# Side-chain swaps in a minibinder against a Rap1a immunity protein domain

Target, a Rap1a immunity protein domain-containing protein from Mesorhizobium: MRAKSVTASALLMLSTLSAQAGFFTGNELHGFCTGQGSFALAYIMGAADTINIDILGIDKKTGQKFEQQRFICVPPGATGGQVRDVACKYLSDHPEDRQLPATWLVYRALLIAWPCAQ

Starting minibinder, 92 residues: MSEKEKYKILKNAIEIAGEDFYKVTVKGLFRSFVYDAIGADDNLPLLGAENYEELEKILENSKNEEGADAAFDVLLSTEAARELVRRAKEKM

The site centred on a helical stretch of the target from F39 to I55, with F23 and F24 on one flank and T79, G80, G81 and R84 on another. Binder helix 2 lay along it, with R31 salt-bridged to target D54 and Y35 hydrogen-bonded to target D49. In the following binder loop, D42 and L44 made backbone hydrogen bonds around target G80, while L46 rested on target M45, A48 and D49.

The structures were predicted and the changes in binding calculated from them; nothing was measured. Each step started from the best design so far, called the parent.

## Step 1: D41L and Y52R

Pairing D41L in the binder loop with Y52R in helix 3 was strongly disfavored by the calculation. No reliable pose emerged. Binder D41 had only grazed the target, whereas Y52 had lain against target D49 and I53 and hydrogen-bonded to D49. Losing that ring may have mattered, but the two effects could not be separated.

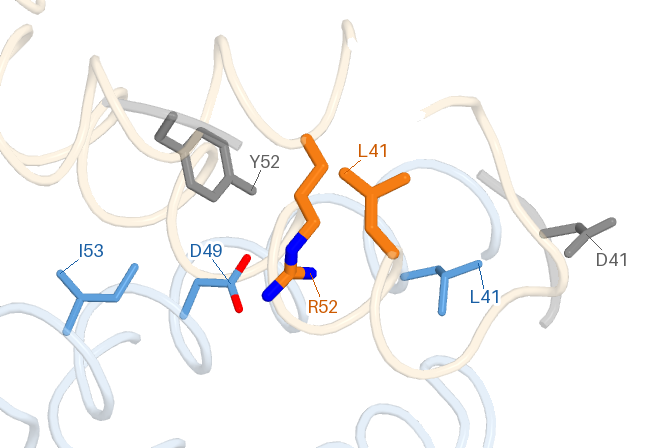
D41L and Y52R overlaid on the parent's pose near target L41, D49 and I53, with old side chains gray, new ones orange and target residues blue. Dashes in these pictures mark polar contacts in a single prediction; a bond that most other predictions lack is treated as absent in the text.

## Step 2: S32F

With S32F in helix 2, predicted affinity fell. The serine had touched target Y43 and hydrogen-bonded to its backbone. Phenylalanine reached target F39, A42 and Y43, but the bond disappeared and the binder shifted, suggesting that the ring was awkward to accommodate so near the target helix.

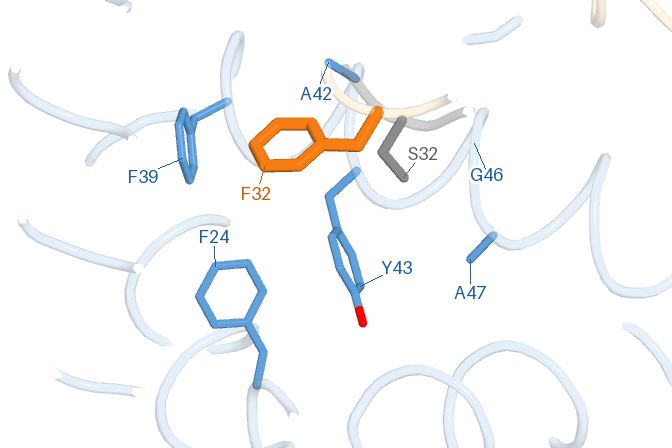
S32F beside target F39, A42 and Y43.

## Step 3: D41I

The loop swap D41I was far inferior by the score. The variant could not be placed with confidence, and the aspartate's marginal contact with target L41 did not explain why. Both hydrophobic replacements here belonged to poor variants, so aspartate may have helped shape the loop.

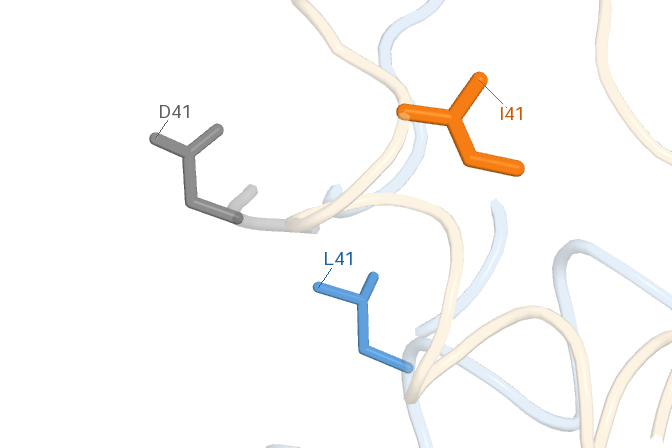
D41I overlaid on the parent's pose near target L41.

## Step 4: D36A and E60I

Combining D36A in helix 2 with E60I in helix 3 gave what was expected to be a much weaker binder. Its placement was uncertain. Binder D36 had only brushed target F39 and A42, and E60 had no consistent partner, so direct contacts offered little explanation.

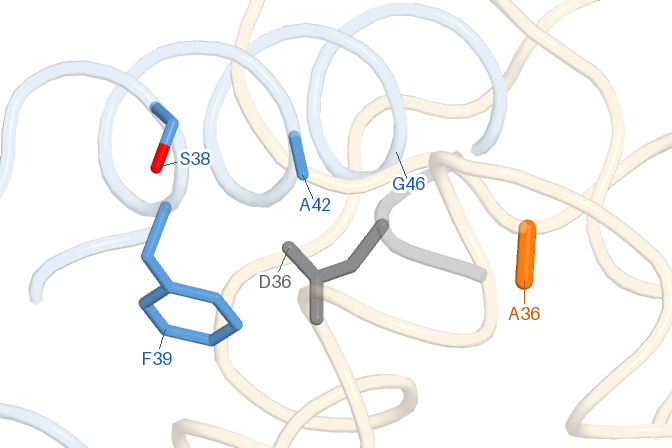
D36A overlaid on the parent's pose near target F39 and A42.

## Step 5: G28V

Predicted affinity rose with G28V, and this variant became the parent. The glycine in helix 2 had scarcely reached target G46 and T50, whereas valine nestled against Y43, A47 and T50. A compact hydrophobic side chain probably filled a gap between the helices, burying surface that glycine could not cover.

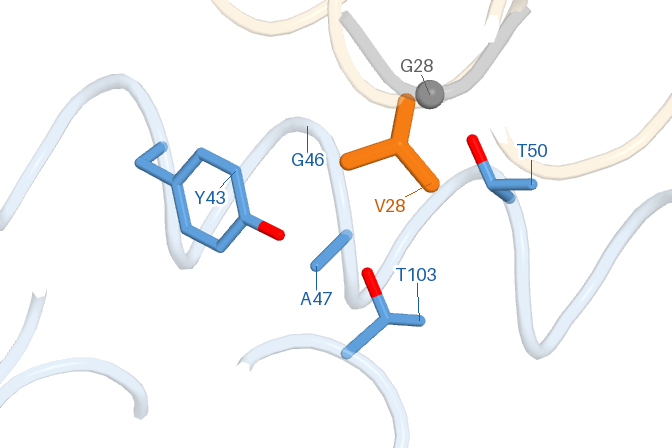
G28V among target Y43, A47 and T50.

## Step 6: L29S

The calculation heavily disfavored L29S, one position along helix 2. Leucine had covered target G22 and F24, and the serine variant had no dependable pose. A small hydroxyl group was presumably a poor substitute for a hydrocarbon surface beside an aromatic ring.

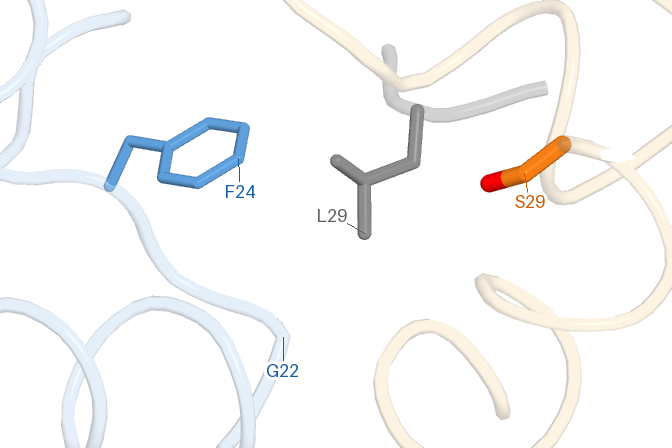
L29S overlaid on the parent's pose near target G22 and F24.

## Step 7: D36L and L46I

Together, D36L and L46I lowered predicted affinity sharply. In this parent, binder D36 leaned on target F39, and L46 on target M45 and A48. The variant yielded no convincing complex. Isoleucine branches closer to the backbone than leucine and may have fitted differently, though either swap could have been responsible.

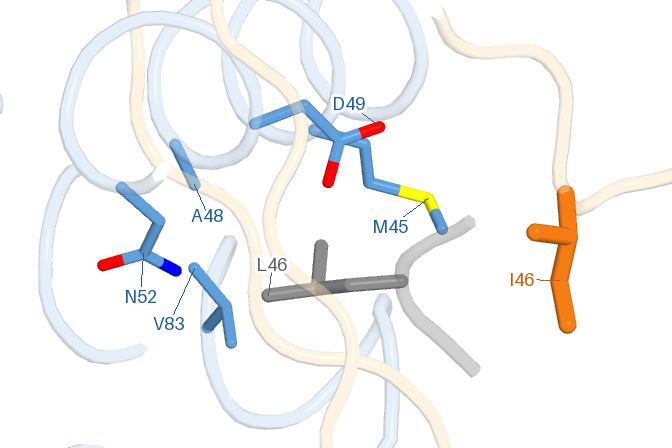
L46I overlaid on the parent's pose near target M45, A48 and V83.

## Step 8: T25E

T25E in helix 2 left predicted affinity about level and was not kept. Glutamate preserved the contact with target F23 and added a hydrogen bond to target T103 as the pose shifted. The cost of ordering and partly desolvating a charged side chain may have cancelled that bond's benefit.

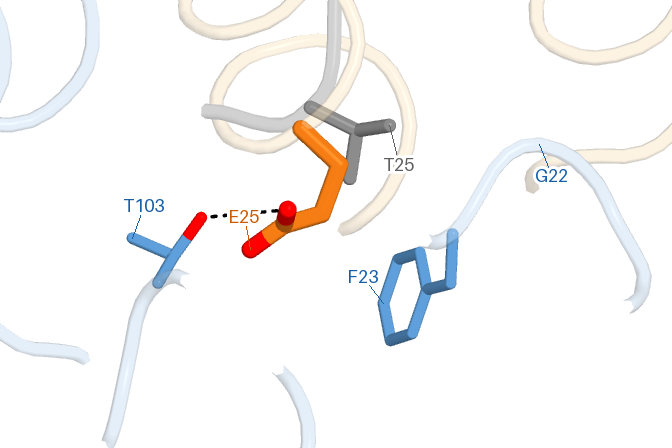
T25E beside target G22, F23 and T103.

## Step 9: L46F

The L46F variant was expected to bind far more weakly. Leucine had sat on target M45 and A48. Phenylalanine kept A48, left M45 and reached target V74 and V83, while its backbone hydrogen-bonded to that of target A78. Staying seated on M45 may have been worth more than these new contacts.

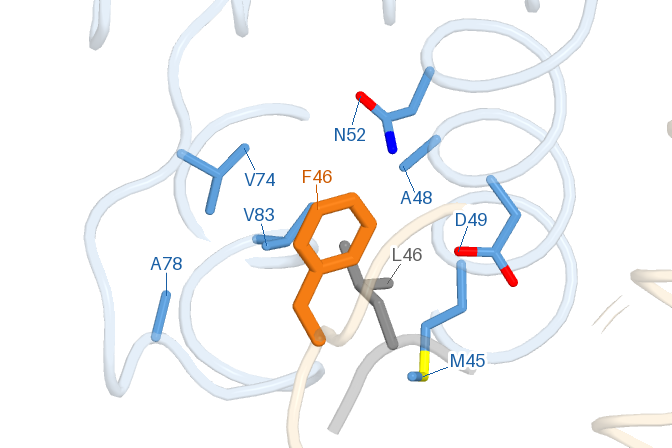
L46F among target M45, A48, V74, A78 and V83.

## Step 10: P45K

By the score, P45K was greatly inferior to the parent. This loop proline had only skimmed target M45, A78 and G80, yet the lysine variant lacked a trustworthy pose. Proline restricts the backbone and perhaps held its binder neighbours L44 and L46 in position.

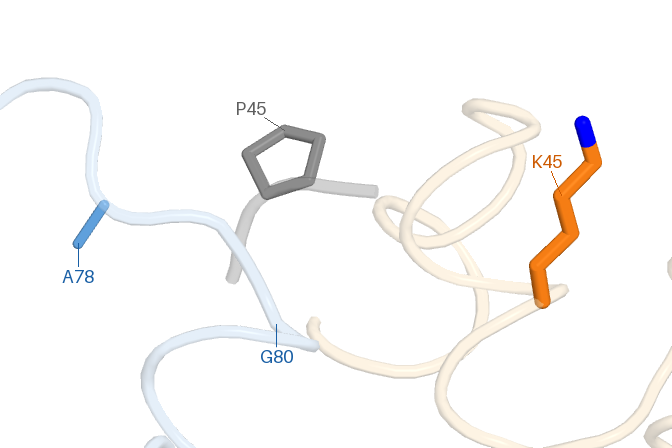
P45K overlaid on the parent's pose near target A78 and G80.

## Step 11: D36A and A81G

D36A, this time with A81G in helix 5, was favored by the calculation, and both swaps were carried forward. Binder residue 36 gave up target F39 and just brushed A42, while residue 81 had no steady contact before or after.

The binder resettled. Its L29 met target Y43, R31 met target D49, and F33 left target F39. Binder S32 lost contact with target Y43 and hydrogen-bonded to the backbone of A42 instead. The gain may have come from this repositioning, but neither swap was tested alone.

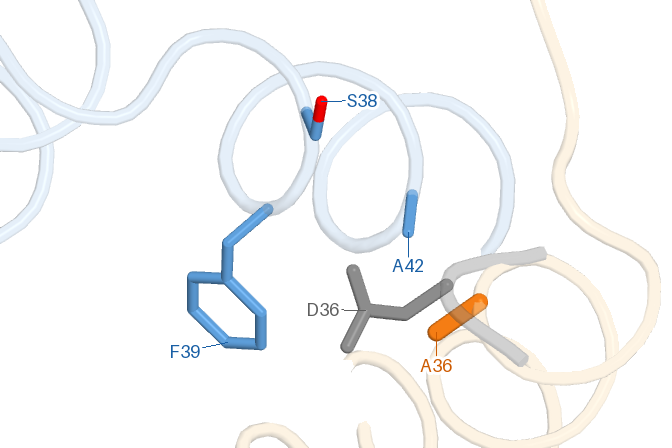
D36A beside target S38, F39 and A42.

## Step 12: S32E

Predicted affinity dropped steeply with S32E. Glutamate touched target A42 and Y43 without the serine's hydrogen bond to the A42 backbone. The pose moved, separating binder R31 from target D54, L46 from target V83 and A71 from target F39. A longer, charged group between the helices seemed to disturb even distant contacts.

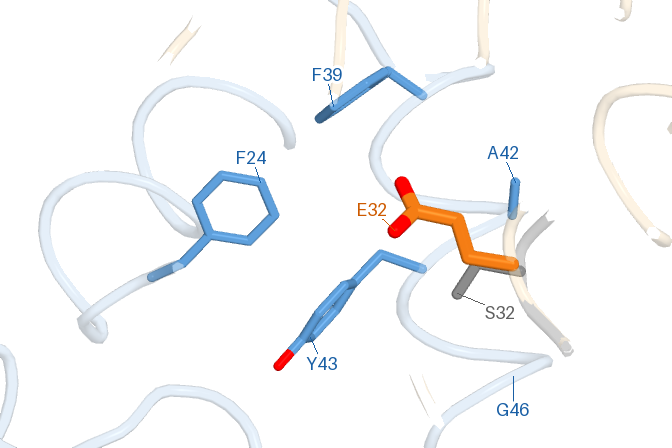
S32E beside target A42 and Y43.

## Step 13: S32M and L46R

The pair S32M and L46R was also strongly disfavored by the calculation. Methionine met target A42 and Y43 but lacked the serine's hydrogen bond. Arginine retained target M45 and traded A48 and V83 for V74 and a bond to the P75 backbone. The binder shifted, perhaps because one or both long side chains fitted poorly.

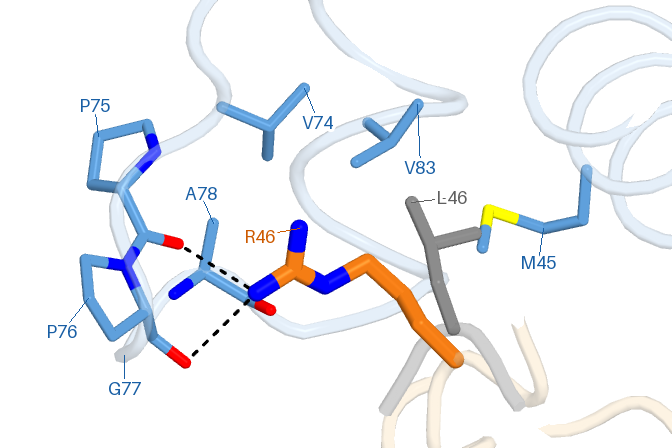
L46R among target M45, V74, P75 and V83.

## Step 14: S32A and Y35F

S32A with Y35F, removing two hydroxyls from helix 2, was expected to make a much weaker binder. Alanine touched target A42 and Y43, and phenylalanine retained the tyrosine's packing, but the side-chain hydrogen bonds to target A42 and D49 were gone. A new bond from the binder's L47 backbone to D49 apparently did not compensate. One or both hydroxyls probably mattered.

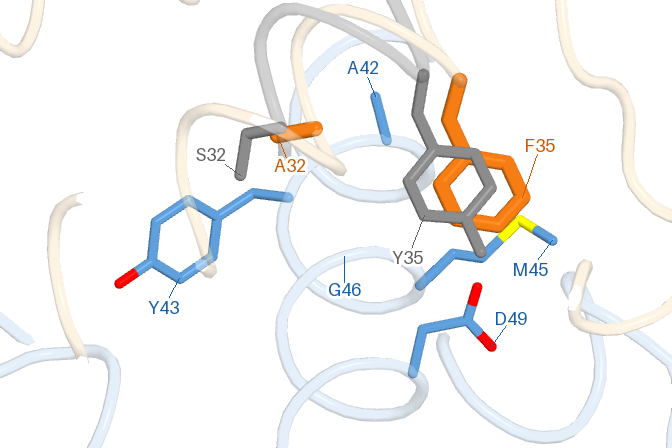
S32A and Y35F beside target A42, Y43, M45 and D49.

## Step 15: Y22P

Y22P, in the loop before helix 2, was superior by the score and became part of the parent. Tyrosine had rested on target A21, whereas proline only grazed Q20. Nearby, binder F21 and T25 both gained target G22. Binder S32 exchanged its bond to target A42 for packing on Y43, which binder L29 left. Proline may have helped by shaping the loop so that its neighbours sat better.

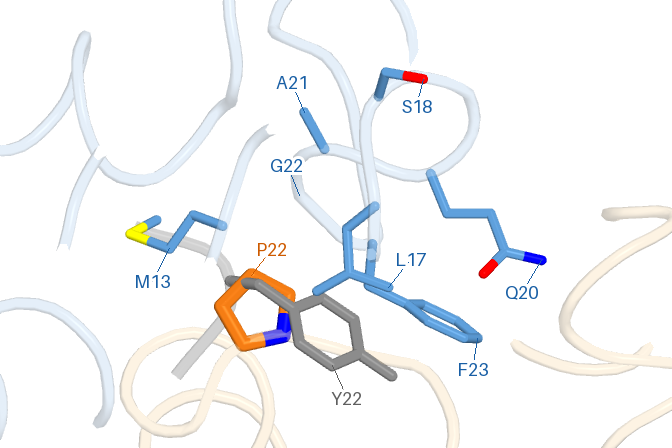
Y22P near target Q20, A21, G22 and F23.

## Step 16: D20S

The calculation was essentially indifferent to D20S in helix 1, so the parent stayed. Neither side chain engaged the target consistently. Binder F21 lost target G22 and binder E50 lost its salt bridge to target K60, suggesting that neither contact was decisive.

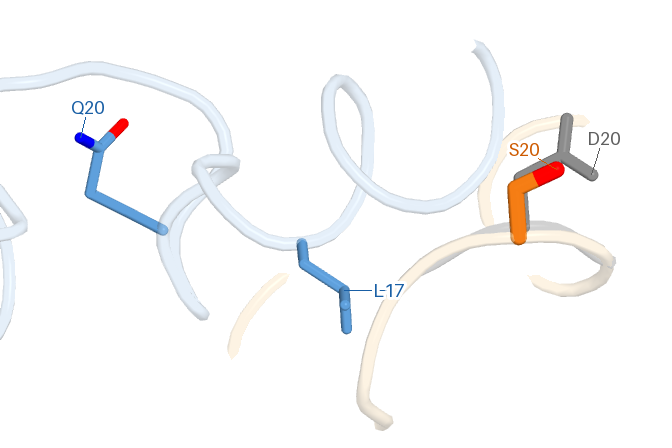
D20S near target L17 and Q20.

## Step 17: E50Q

Predicted affinity hardly moved with the loop swap E50Q, which was not retained. Glutamine stayed against target I53 but lost K60, and the salt bridge from binder K27 to target D54 also disappeared. Ion pairs compete with hydration, which may be why these seemed to contribute little.

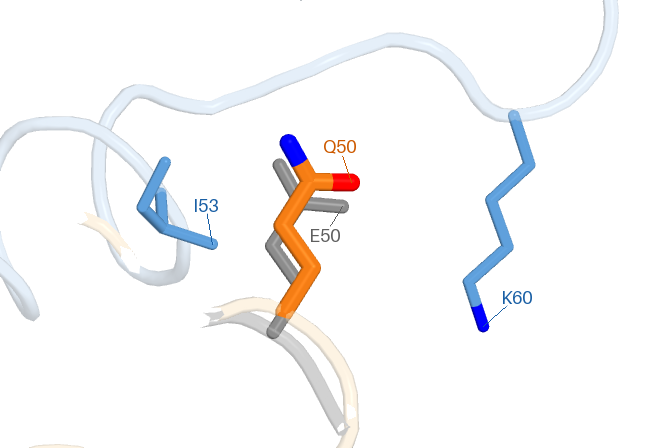
E50Q beside target I53 and K60.

## Step 18: S32A and L46Q

S32A combined with L46Q was inferior by the score. Alanine kept target Y43 but lost F39. Glutamine held target M45 and hydrogen-bonded to D49 while giving up A48 and V83. A polar bond may have been insufficient return for the lost hydrophobic packing, although the swaps' shares were unresolved.

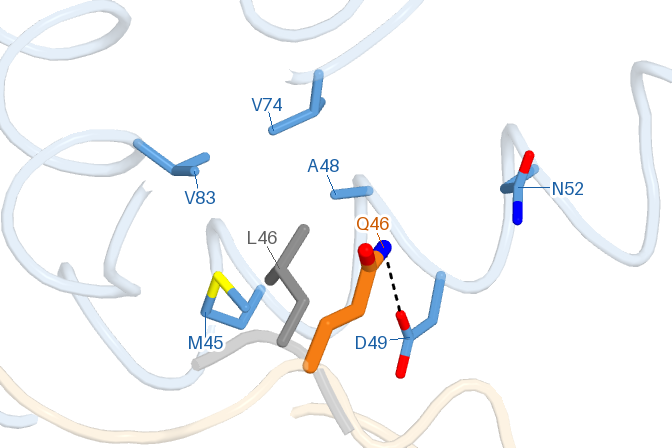
L46Q among target M45, A48, D49 and V83.

## The resulting design

The best design came from step 15 and carried Y22P, G28V, D36A and A81G. Its interface was confidently predicted, and it was expected to be a far stronger binder than the start.

Final sequence: MSEKEKYKILKNAIEIAGEDFPKVTVKVLFRSFVYAAIGADDNLPLLGAENYEELEKILENSKNEEGADAAFDVLLSTEAGRELVRRAKEKM

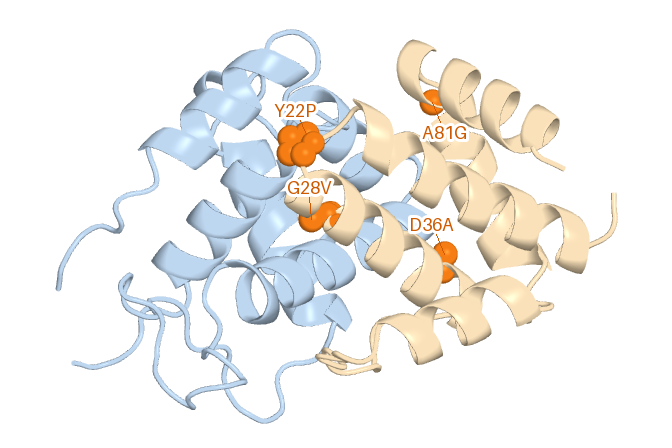
The whole final complex, with the target pale blue, the binder pale orange and side chains that differ from the start as orange spheres.

## What this target wants from a binder

The predictions favored a closely fitted binder helix along target F39 to T50. Valine at binder position 28, against target Y43, A47 and T50, gave the clearest packing gain, and leucine was much preferred to serine at 29. Every variant replacing binder S32 fared worse, although only phenylalanine and glutamate were tested alone and the serine's hydrogen bond varied between poses. Binder Y35 supplied both a ring against target M45 and a hydroxyl for D49, though its contribution was not isolated.

In the binder's loops, the calculation favored proline at 22 and 45 and aspartate at 41, probably for backbone shape, and leucine at 46 against target M45, A48 and V83. Binder D42 and L44 bonded to the backbone from target T79 to G81, and binder R31 paired with target D54, but none was varied. Nor were binder A71, V74, L75 and L84, which in the final model covered the target's aromatic patch around F23, F24 and F39.

Binder positions 20, 25 and 50 each tolerated a polar swap. The predictions argued against bulk or charge at 32, an aromatic ring at 46, a hydrophobic residue at 41, and giving up snug nonpolar packing for an extra hydrogen bond.